A protein surface that mixes opposite charges with nonpolar side chains poses a problem of balance: a binder must cover the nonpolar groups while compensating the charged ones for the water they lose. The target here, a bacterial plasmid stabilization protein, presented such a surface, with lysines near a short strand and acidic and aliphatic residues along a helix.

Target sequence: MKNGYKVFWTQNALDELSRTIEYLENNFTEKELKKLAQKLEDTIEVISKSPTIYPNADSKKIYKAIILKFNTLYYRIKDNNIEILSFFSNRQNPGKRKI

Starting nanobody: EVQLVESGGGLVEAGGSLRLSCVASGLTLYPSHLAWFRQVPGQEREFVSHISALSGSTYYADSVKGRFTISRDNAKNAMYLQMNELKPDDTAVYYCAASDSSSSTLTSVSDADFWGQGTQVTVSS

The two are predicted to dock like this:
């Protein structure tokens, strides 16, 4: 199926995802980890089909989608693709966000 | 550069089992959808099984459901296909496939961005 934008992750976003997975594995159950993974996957599907459905972040070119209250996915539209810039923990200081 | 390498094919009698492996390099498999396809000479590649990028949700073609099990090991950058109760109709070259997009479901040949070279599975009656 080709209805939608391809979705790519920056290295920063992948690093943040990896750290989040490690945190959840050390502090939460397998069920909670799977719930986050499923919600993130569902959200990526929505973004792929309707990239402007979520509100802008601090910039009109960057969008944000909240994942299960605790993480925010930041992305932009680039050359008919979606680029995930950050998967950021909402418990972290906003000044540490690199987008 | 992305490389996918299949292994584990071979000759097996009907009713037997095989386990296929696919190891990737140049692609971090964790945010990518993965799939197995197979091809009989002279026919189009057909979908066998898919495992989703993040949740690990699985999907199977009707012809293999209940007999085949797909899994992935992100730490080893690998995907597996356990094939049980093999039938002569399962004889084919089996291909590992991946997408470089987190949004692709990889249930169609057109969804695949990368392919392995294939591993032959032959099931004798």
């Amino acid at each position: 199926m080709k209805n939608g934008y391809k979705v790519f992750w920056t290295q920063n976003a992948l690093d943040e995802l990896s750290r989040t997975i490690e945190y959840l594995e050390n502090n939460f159950t397998e069920k909670e980890l799977k719930k986050l993974a499923q919600k993130l996957e569902d959200t990526i599907e929505v973004i792929s089909k309707s990239p402007t459905i979520y509100p802008n972040a601090d910039s009109k070119k960057i969008y944000k989608a909240i994942i299960l209250k605790f993480n925010t996915l930041y992305y932009r539209i680039k050359d008919n693709n979606i680029e995930i810039l950050s998967f950021f923990s909402n418990r972290q200081n906003p000044g540490k966000r690199k987008i | 550069e992305v490389q996918l390498v299949e292994s584990g094919g071979g000759l097996v009698e009907a009713g037997g089992s095989l386990r296929l492996s696919c190891v990737a390099s140049g692609l971090t498999l964790y945010p990518s959808h993965l799939a197995w396809f197979r091809q009989v000479p002279g026919q189009e590649r057909e979908f066998v099984s898919h495992i989703s990028a993040l949740s690990g949700s699985t999907y199977y073609a009707d012809s293999v459901k209940g007999r085949f099990t797909i899994s992935r090991d992100n730490a080893k950058n690998a995907m597996y296909l356990q094939m049980n109760e093999l039938k002569p109709d399962d004889t084919a070259v089996y291909y590992c496939a991946a997408s470089d997009s987190s949004s692709s479901t990889l249930t169609s040949v057109s969804d695949a961005d990368f392919w392995g070279q294939g591993t032959q599975v032959t099931v004798s009656s």

All structures and binding changes described here were computed, and none was checked by experiment. Residues are numbered sequentially along each chain, without an antibody scheme.

At the start, the binder's CDR2 loop lay against target Ala37, Gln38, Leu40 and Glu41. CDR3 followed the target from Tyr5 to Trp9, and Pro31 of CDR1 rested on target Trp9 and Leu14. Each variant was compared with its parent, the best design up to that point.

## Variant 1: Longer acids

Against the parent, Asp100Glu/Asp113Glu was computed to be about neutral for binding and was not kept. Both CDR3 aspartates had formed salt bridges with target Lys6. Glu113 preserved its bridge, whereas Glu100 lost both the bridge and close packing against target Phe8, suggesting that those contacts contributed only modestly.

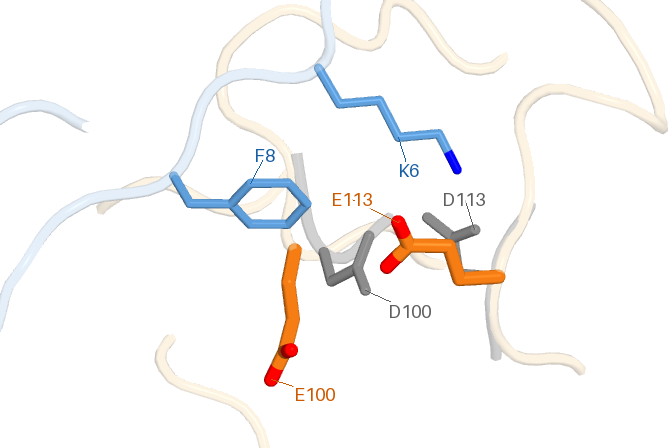
Asp100Glu/Asp113Glu beside target Lys6 and Phe8, with old side chains in gray, new ones in orange and target residues in blue. These views use one predicted model apiece and draw its polar contacts as dashes; a bond that most other predictions lack is treated as absent in the text.

## Variant 2: Positions 54 and 100

Leu54Arg/Asp100Leu was flagged for a large predicted loss of affinity and was discarded. In CDR2, Leu54 had lain against target Leu40 and Glu41, while Asp100 in CDR3 had paired with target Lys6. The variant could not be placed reliably, but putting a charge into leucine's partly nonpolar surroundings was a plausible cost.

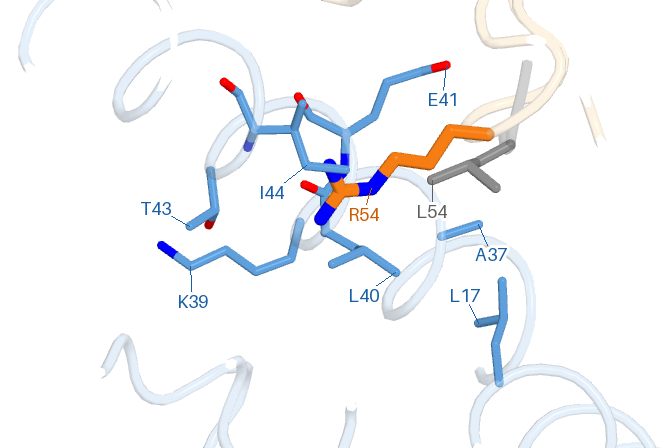
Leu54Arg overlaid on the parent's pose, near target Leu17, Ala37, Leu40 and Glu41.

## Variant 3: Aromatics for serines

The Ser55Phe/Ser103Trp variant was expected to bind far less tightly, so the parent stayed. Ser55 in CDR2 had hydrogen-bonded to target Gln38 and Glu41, and Ser103 in CDR3 to the backbone of target Tyr5. No dependable structure emerged; the rings may have crowded the interface as well as removing useful hydroxyls.

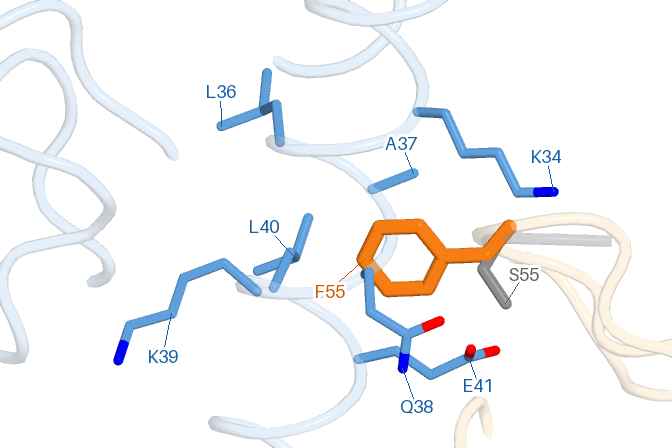
Ser55Phe overlaid on the parent's pose, near target Lys34, Ala37, Gln38 and Glu41.

## Variant 4: Opposite charges

Next came Tyr30Lys/Ser55Glu, which badly hurt predicted binding and was dropped. Tyr30 in CDR1 had only grazed target Leu17 and Ile21. The new contacts were uncertain, but replacing Ser55, a hydrogen-bond partner of target Glu41, with another carboxylate could have turned attraction into repulsion.

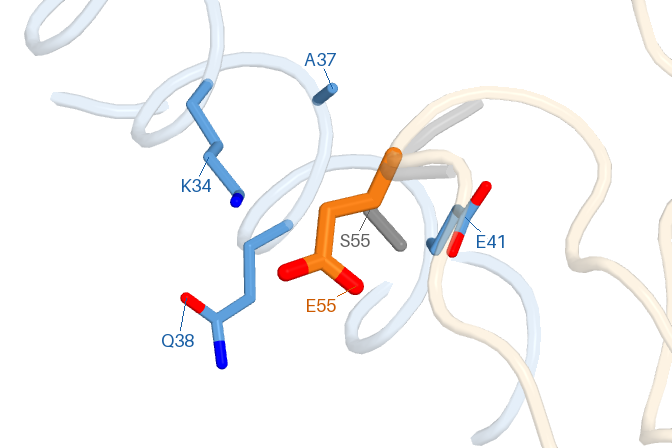
Ser55Glu with target Lys34, Ala37, Gln38 and Glu41.

## Variant 5: Positions 55 and 111

For Ser55Tyr/Asp111Asn, predicted binding was down, and the parent was retained. Asp111 in CDR3 had hydrogen-bonded to the backbone of target Met1. Tyrosine at binder position 55 still offered a hydroxyl, but probably too far out to reproduce serine's bonds to the helix. The variant's placement was too uncertain to confirm this.

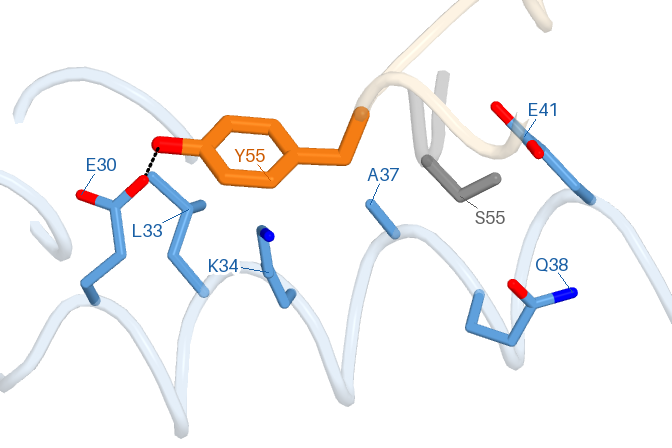
Ser55Tyr with target Glu30, Leu33, Lys34, Ala37, Gln38 and Glu41.

## Variant 6: Nonpolar bulk

The call for Leu54Phe/Ser102Val was a steep fall in predicted binding, and neither edit was kept. Ser102 in CDR3 had made a backbone-to-backbone hydrogen bond with target Val7, nestled against Val7 and Ile44, and bonded to Trp9. A branched valine there, or a rigid ring at binder position 54, may have fitted poorly, though no trustworthy pose was available.

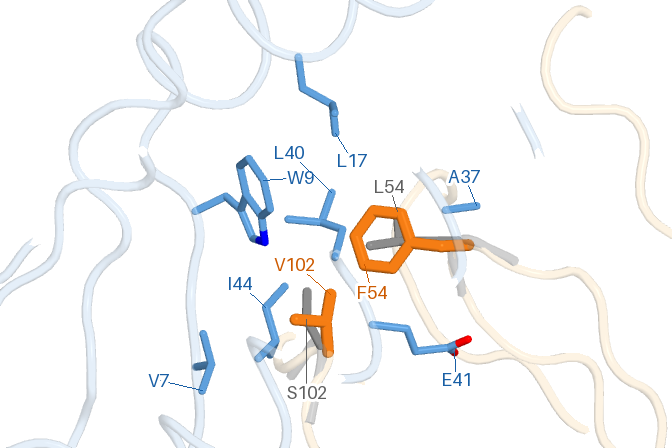
Leu54Phe/Ser102Val with target Val7, Trp9, Leu17, Leu40 and Ile44.

## Variant 7: Positions 31 and 100

Pro31Met/Asp100Tyr was computed to be strongly negative for binding and was set aside. It removed the CDR1 proline that rested on target Trp9 and Leu14, along with a CDR3 charge facing target Lys6. Losing proline's rigidity might have loosened the loop, but the variant's binding geometry remained unresolved.

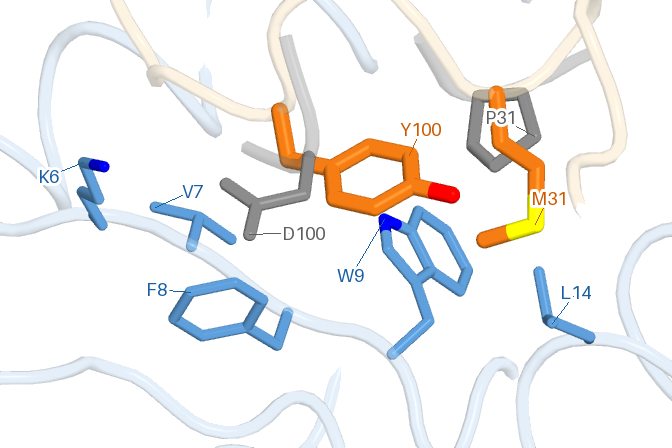
Pro31Met/Asp100Tyr overlaid on the parent's pose, near target Lys6, Phe8, Trp9 and Leu14.

## Variant 8: Positions 30 and 101

Tyr30Arg/Ser101Asp was flagged for a predicted affinity gain and became the parent. Like serine, Asp101 in CDR3 lay against target Lys6 and bonded to the Val7 backbone, but it added a salt bridge to target Lys2. Arg30 packed against target Ile21, which tyrosine had merely brushed.

Elsewhere, binder Leu54 reached target Ala37 and binder Ser103 bonded to target Lys2, while binder Asp113 lost its bridge to Lys6. An acid plausibly suited this lysine-bearing stretch, although either edit could have contributed.

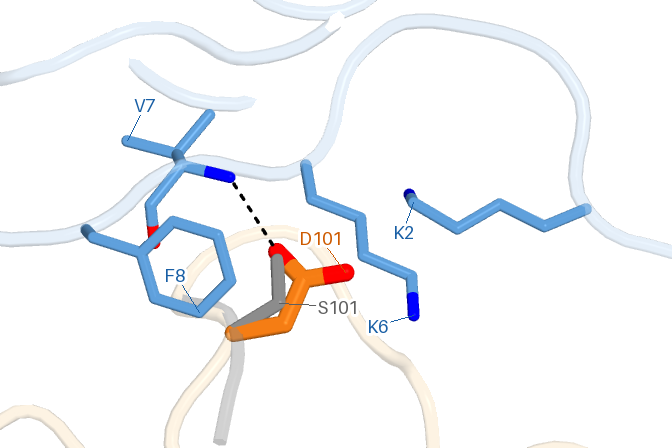
Ser101Asp with target Lys2, Lys6, Val7 and Phe8.

## Variant 9: Positions 30 and 102

The predicted change for Arg30Tyr/Ser102Lys was a decrease in binding, so the parent stood. The restored Tyr30 leaned on target Leu17 instead of Ile21. Lys102 kept the backbone bond to target Val7, but lost contact with Ile44 and exchanged the Trp9 hydrogen bond for packing. A long, charged side chain may have been ill suited to these nonpolar neighbours.

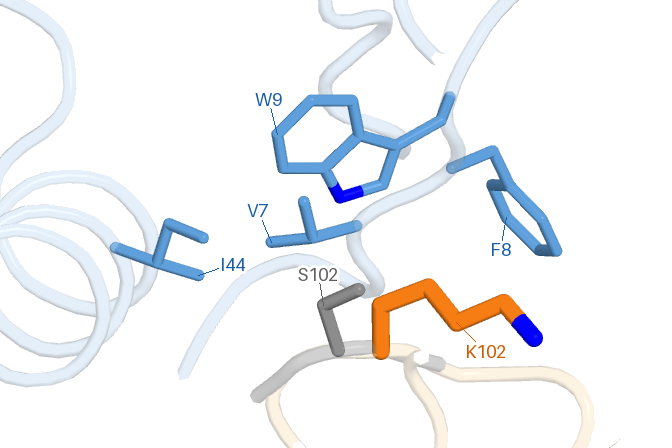
Ser102Lys with target Val7, Phe8, Trp9 and Ile44.

## Variant 10: Isoleucine and serine

The Arg30Ile/Asp101Ser variant was expected to bind less tightly and was not adopted. Ile30 found no lasting contact, and Ser101 gave up the bridge to target Lys2. Binder Ser103 also released Lys2, and binder Leu54 left target Ala37. The binder's Asp100 and Asp113 regained bridges to target Lys6, apparently without making up the difference.

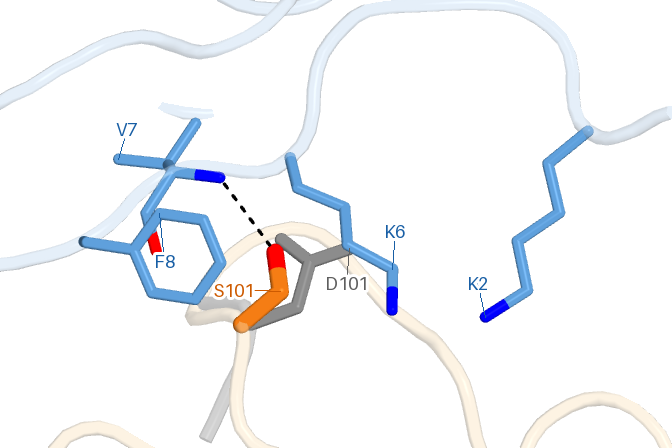
Asp101Ser with target Lys2, Lys6, Val7 and Phe8.

## Variant 11: Positions 57 and 102

Ser57Arg/Ser102Ala helped predicted binding, and both edits were carried forward. Ser57 in CDR2 had by then only skimmed target Gln38, whereas the longer, cationic Arg57 formed a salt bridge with target Asp42. Ala102 lost the hydrogen bond to target Trp9 but retained the backbone bond to Val7 and the packing against Val7 and Ile44. Taken with the valine and lysine variants, this suggested that small size mattered more there than a hydroxyl.

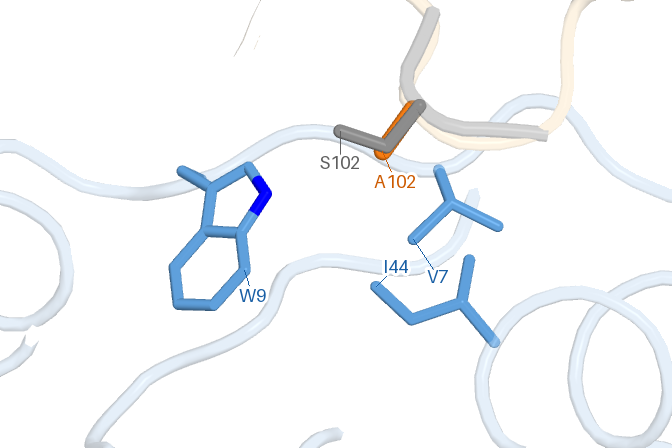
Ser102Ala with target Val7, Trp9 and Ile44.

## Variant 12: Positions 34 and 52

The call for Leu34Met/Ser52Lys was a rise in predicted binding, making this variant the parent. In CDR2, Ser52 had hydrogen-bonded to target Glu41; Lys52 lay along that residue and formed a salt bridge with target Glu45. Binder Arg57 added packing against target Gln38 and a bridge to Glu41, and binder Leu54 met target Leu17, although binder Ala53 lost its backbone bond to Glu41.

Better charge matching with the acidic helix was the likely explanation. Position 34 in CDR1 made no stable target contact before or after, but an indirect effect could not be excluded.

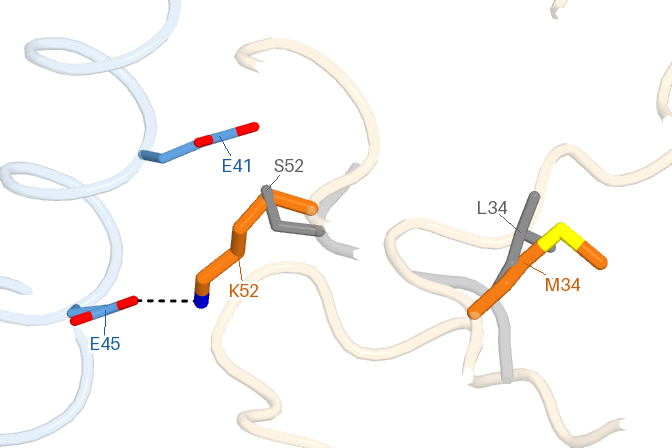
Leu34Met/Ser52Lys with target Glu41 and Glu45.

## Variant 13: Positions 100 and 103

Relative to the parent, Asp100Leu/Ser103Gly was computed to be negative for binding and was rejected. Ser103 had been hydrogen-bonding to target Lys2 and Ser48 and resting on Val7; glycine, lacking a side chain, made only glancing contacts. Leu100, though nonpolar, touched target Phe8 less closely than aspartate had. Either loss could have mattered.

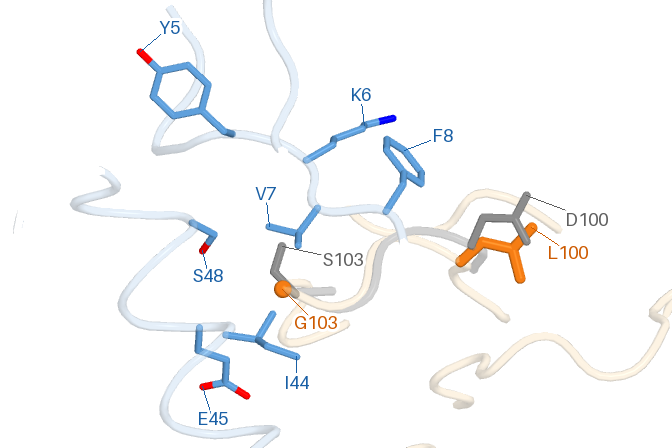
Asp100Leu/Ser103Gly with target Val7, Phe8, Ile44, Glu45 and Ser48.

## Variant 14: Two serines

Lys52Ser/Asp101Ser was flagged for a predicted affinity loss, leaving the parent in place. The salt bridges to target Glu45 and Lys2 disappeared, as did the contacts that binder Leu54 and Arg57 had gained in variant 12. Hydrogen bonds from binder Ser52 and Ala53 to target Glu41 returned, along with binder Asp113's bridge to target Lys6, but these seemed to be weaker substitutes.

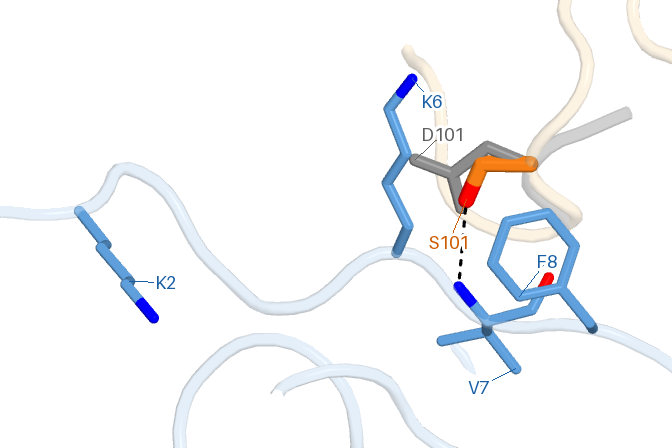
Asp101Ser beside target Lys2, Lys6, Val7 and Phe8.

## Variant 15: Positions 52 and 55

The predicted change for Lys52Asn/Ser55Arg was a large decrease in binding, and the variant was discarded. Asn52 hydrogen-bonded to target Glu41 but offered no charge to Glu45. Arg55 abandoned serine's contacts with target Ala37, Gln38 and Glu41 to pair with Glu25 and Glu30. Binder Leu54, Arg57 and Ser103 lost contacts with target Leu17, Gln38 and Ser48, respectively, so the new bridges may have come at the expense of the wider fit.

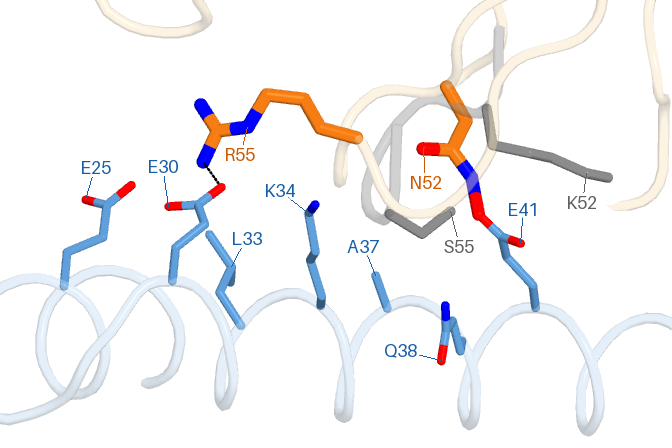
Lys52Asn/Ser55Arg with target Glu25, Glu30, Ala37, Gln38 and Glu41.

## Variant 16: Positions 29 and 108

The Leu29Asp/Ser108Arg variant was expected to bind about as well as the parent and was not kept. Neither original residue had engaged the target consistently. Asp29 in CDR1 only brushed target Gln11 and Leu14, and Arg108 in CDR3 found no steady partner. Binder Asp100 lost its packing against target Phe8 at little apparent cost.

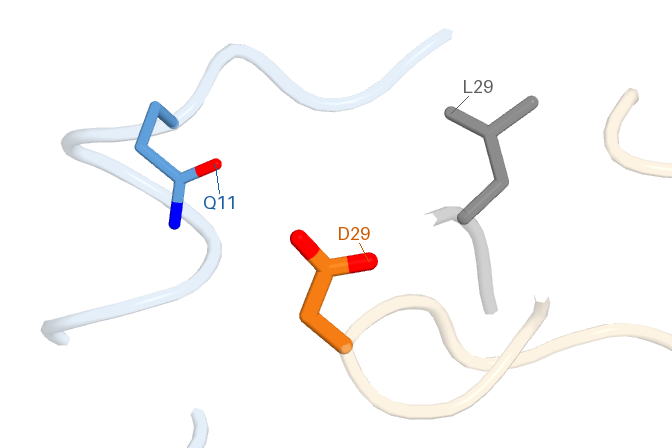
Leu29Asp near target Gln11, with the parent overlaid on the variant's pose.

## The resulting design

The best design overall was variant 12, carrying Tyr30Arg/Leu34Met/Ser52Lys/Ser57Arg/Ser101Asp/Ser102Ala. It was predicted to bind far better than the starting nanobody, and its interface was modelled with moderate confidence.

Final sequence: EVQLVESGGGLVEAGGSLRLSCVASGLTLRPSHMAWFRQVPGQEREFVSHIKALSGRTYYADSVKGRFTISRDNAKNAMYLQMNELKPDDTAVYYCAASDDASSTLTSVSDADFWGQGTQVTVSS

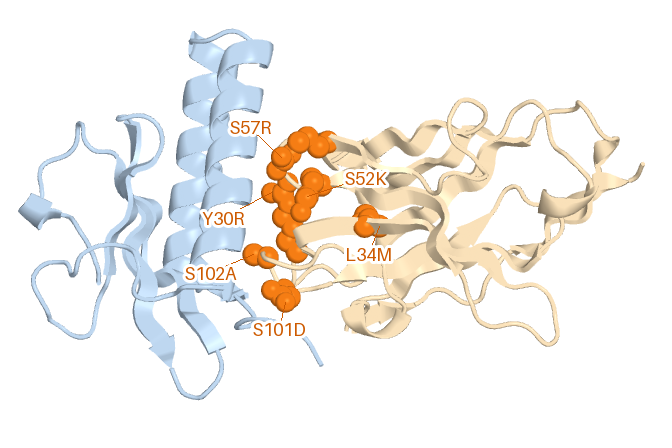
The whole final complex, with the target in pale blue, the binder in pale orange and side chains that differ from the start as orange spheres.

Because edits came in pairs, the preferences of single positions remained inferences. The predictions favored a binder that matched charge locally. In CDR2, that meant long cationic side chains, Lys52 and Arg57, facing target Glu41, Asp42 and Glu45. In CDR3, it meant an acid at position 101 facing target Lys2.

Around those charges, the predictions favored a close fit: leucine at binder position 54 against target Leu17, Ala37 and Leu40, serine at 55 bonded to target Glu41, a small residue such as alanine at 102 against target Val7 and Ile44, and serine at 103 bonded to target Lys2 and Ser48. The changes to avoid, on the same evidence, were arginine or phenylalanine at 54, tryptophan or glycine at 103, and larger side chains at 55 or 102, every example of which accompanied weaker predicted binding.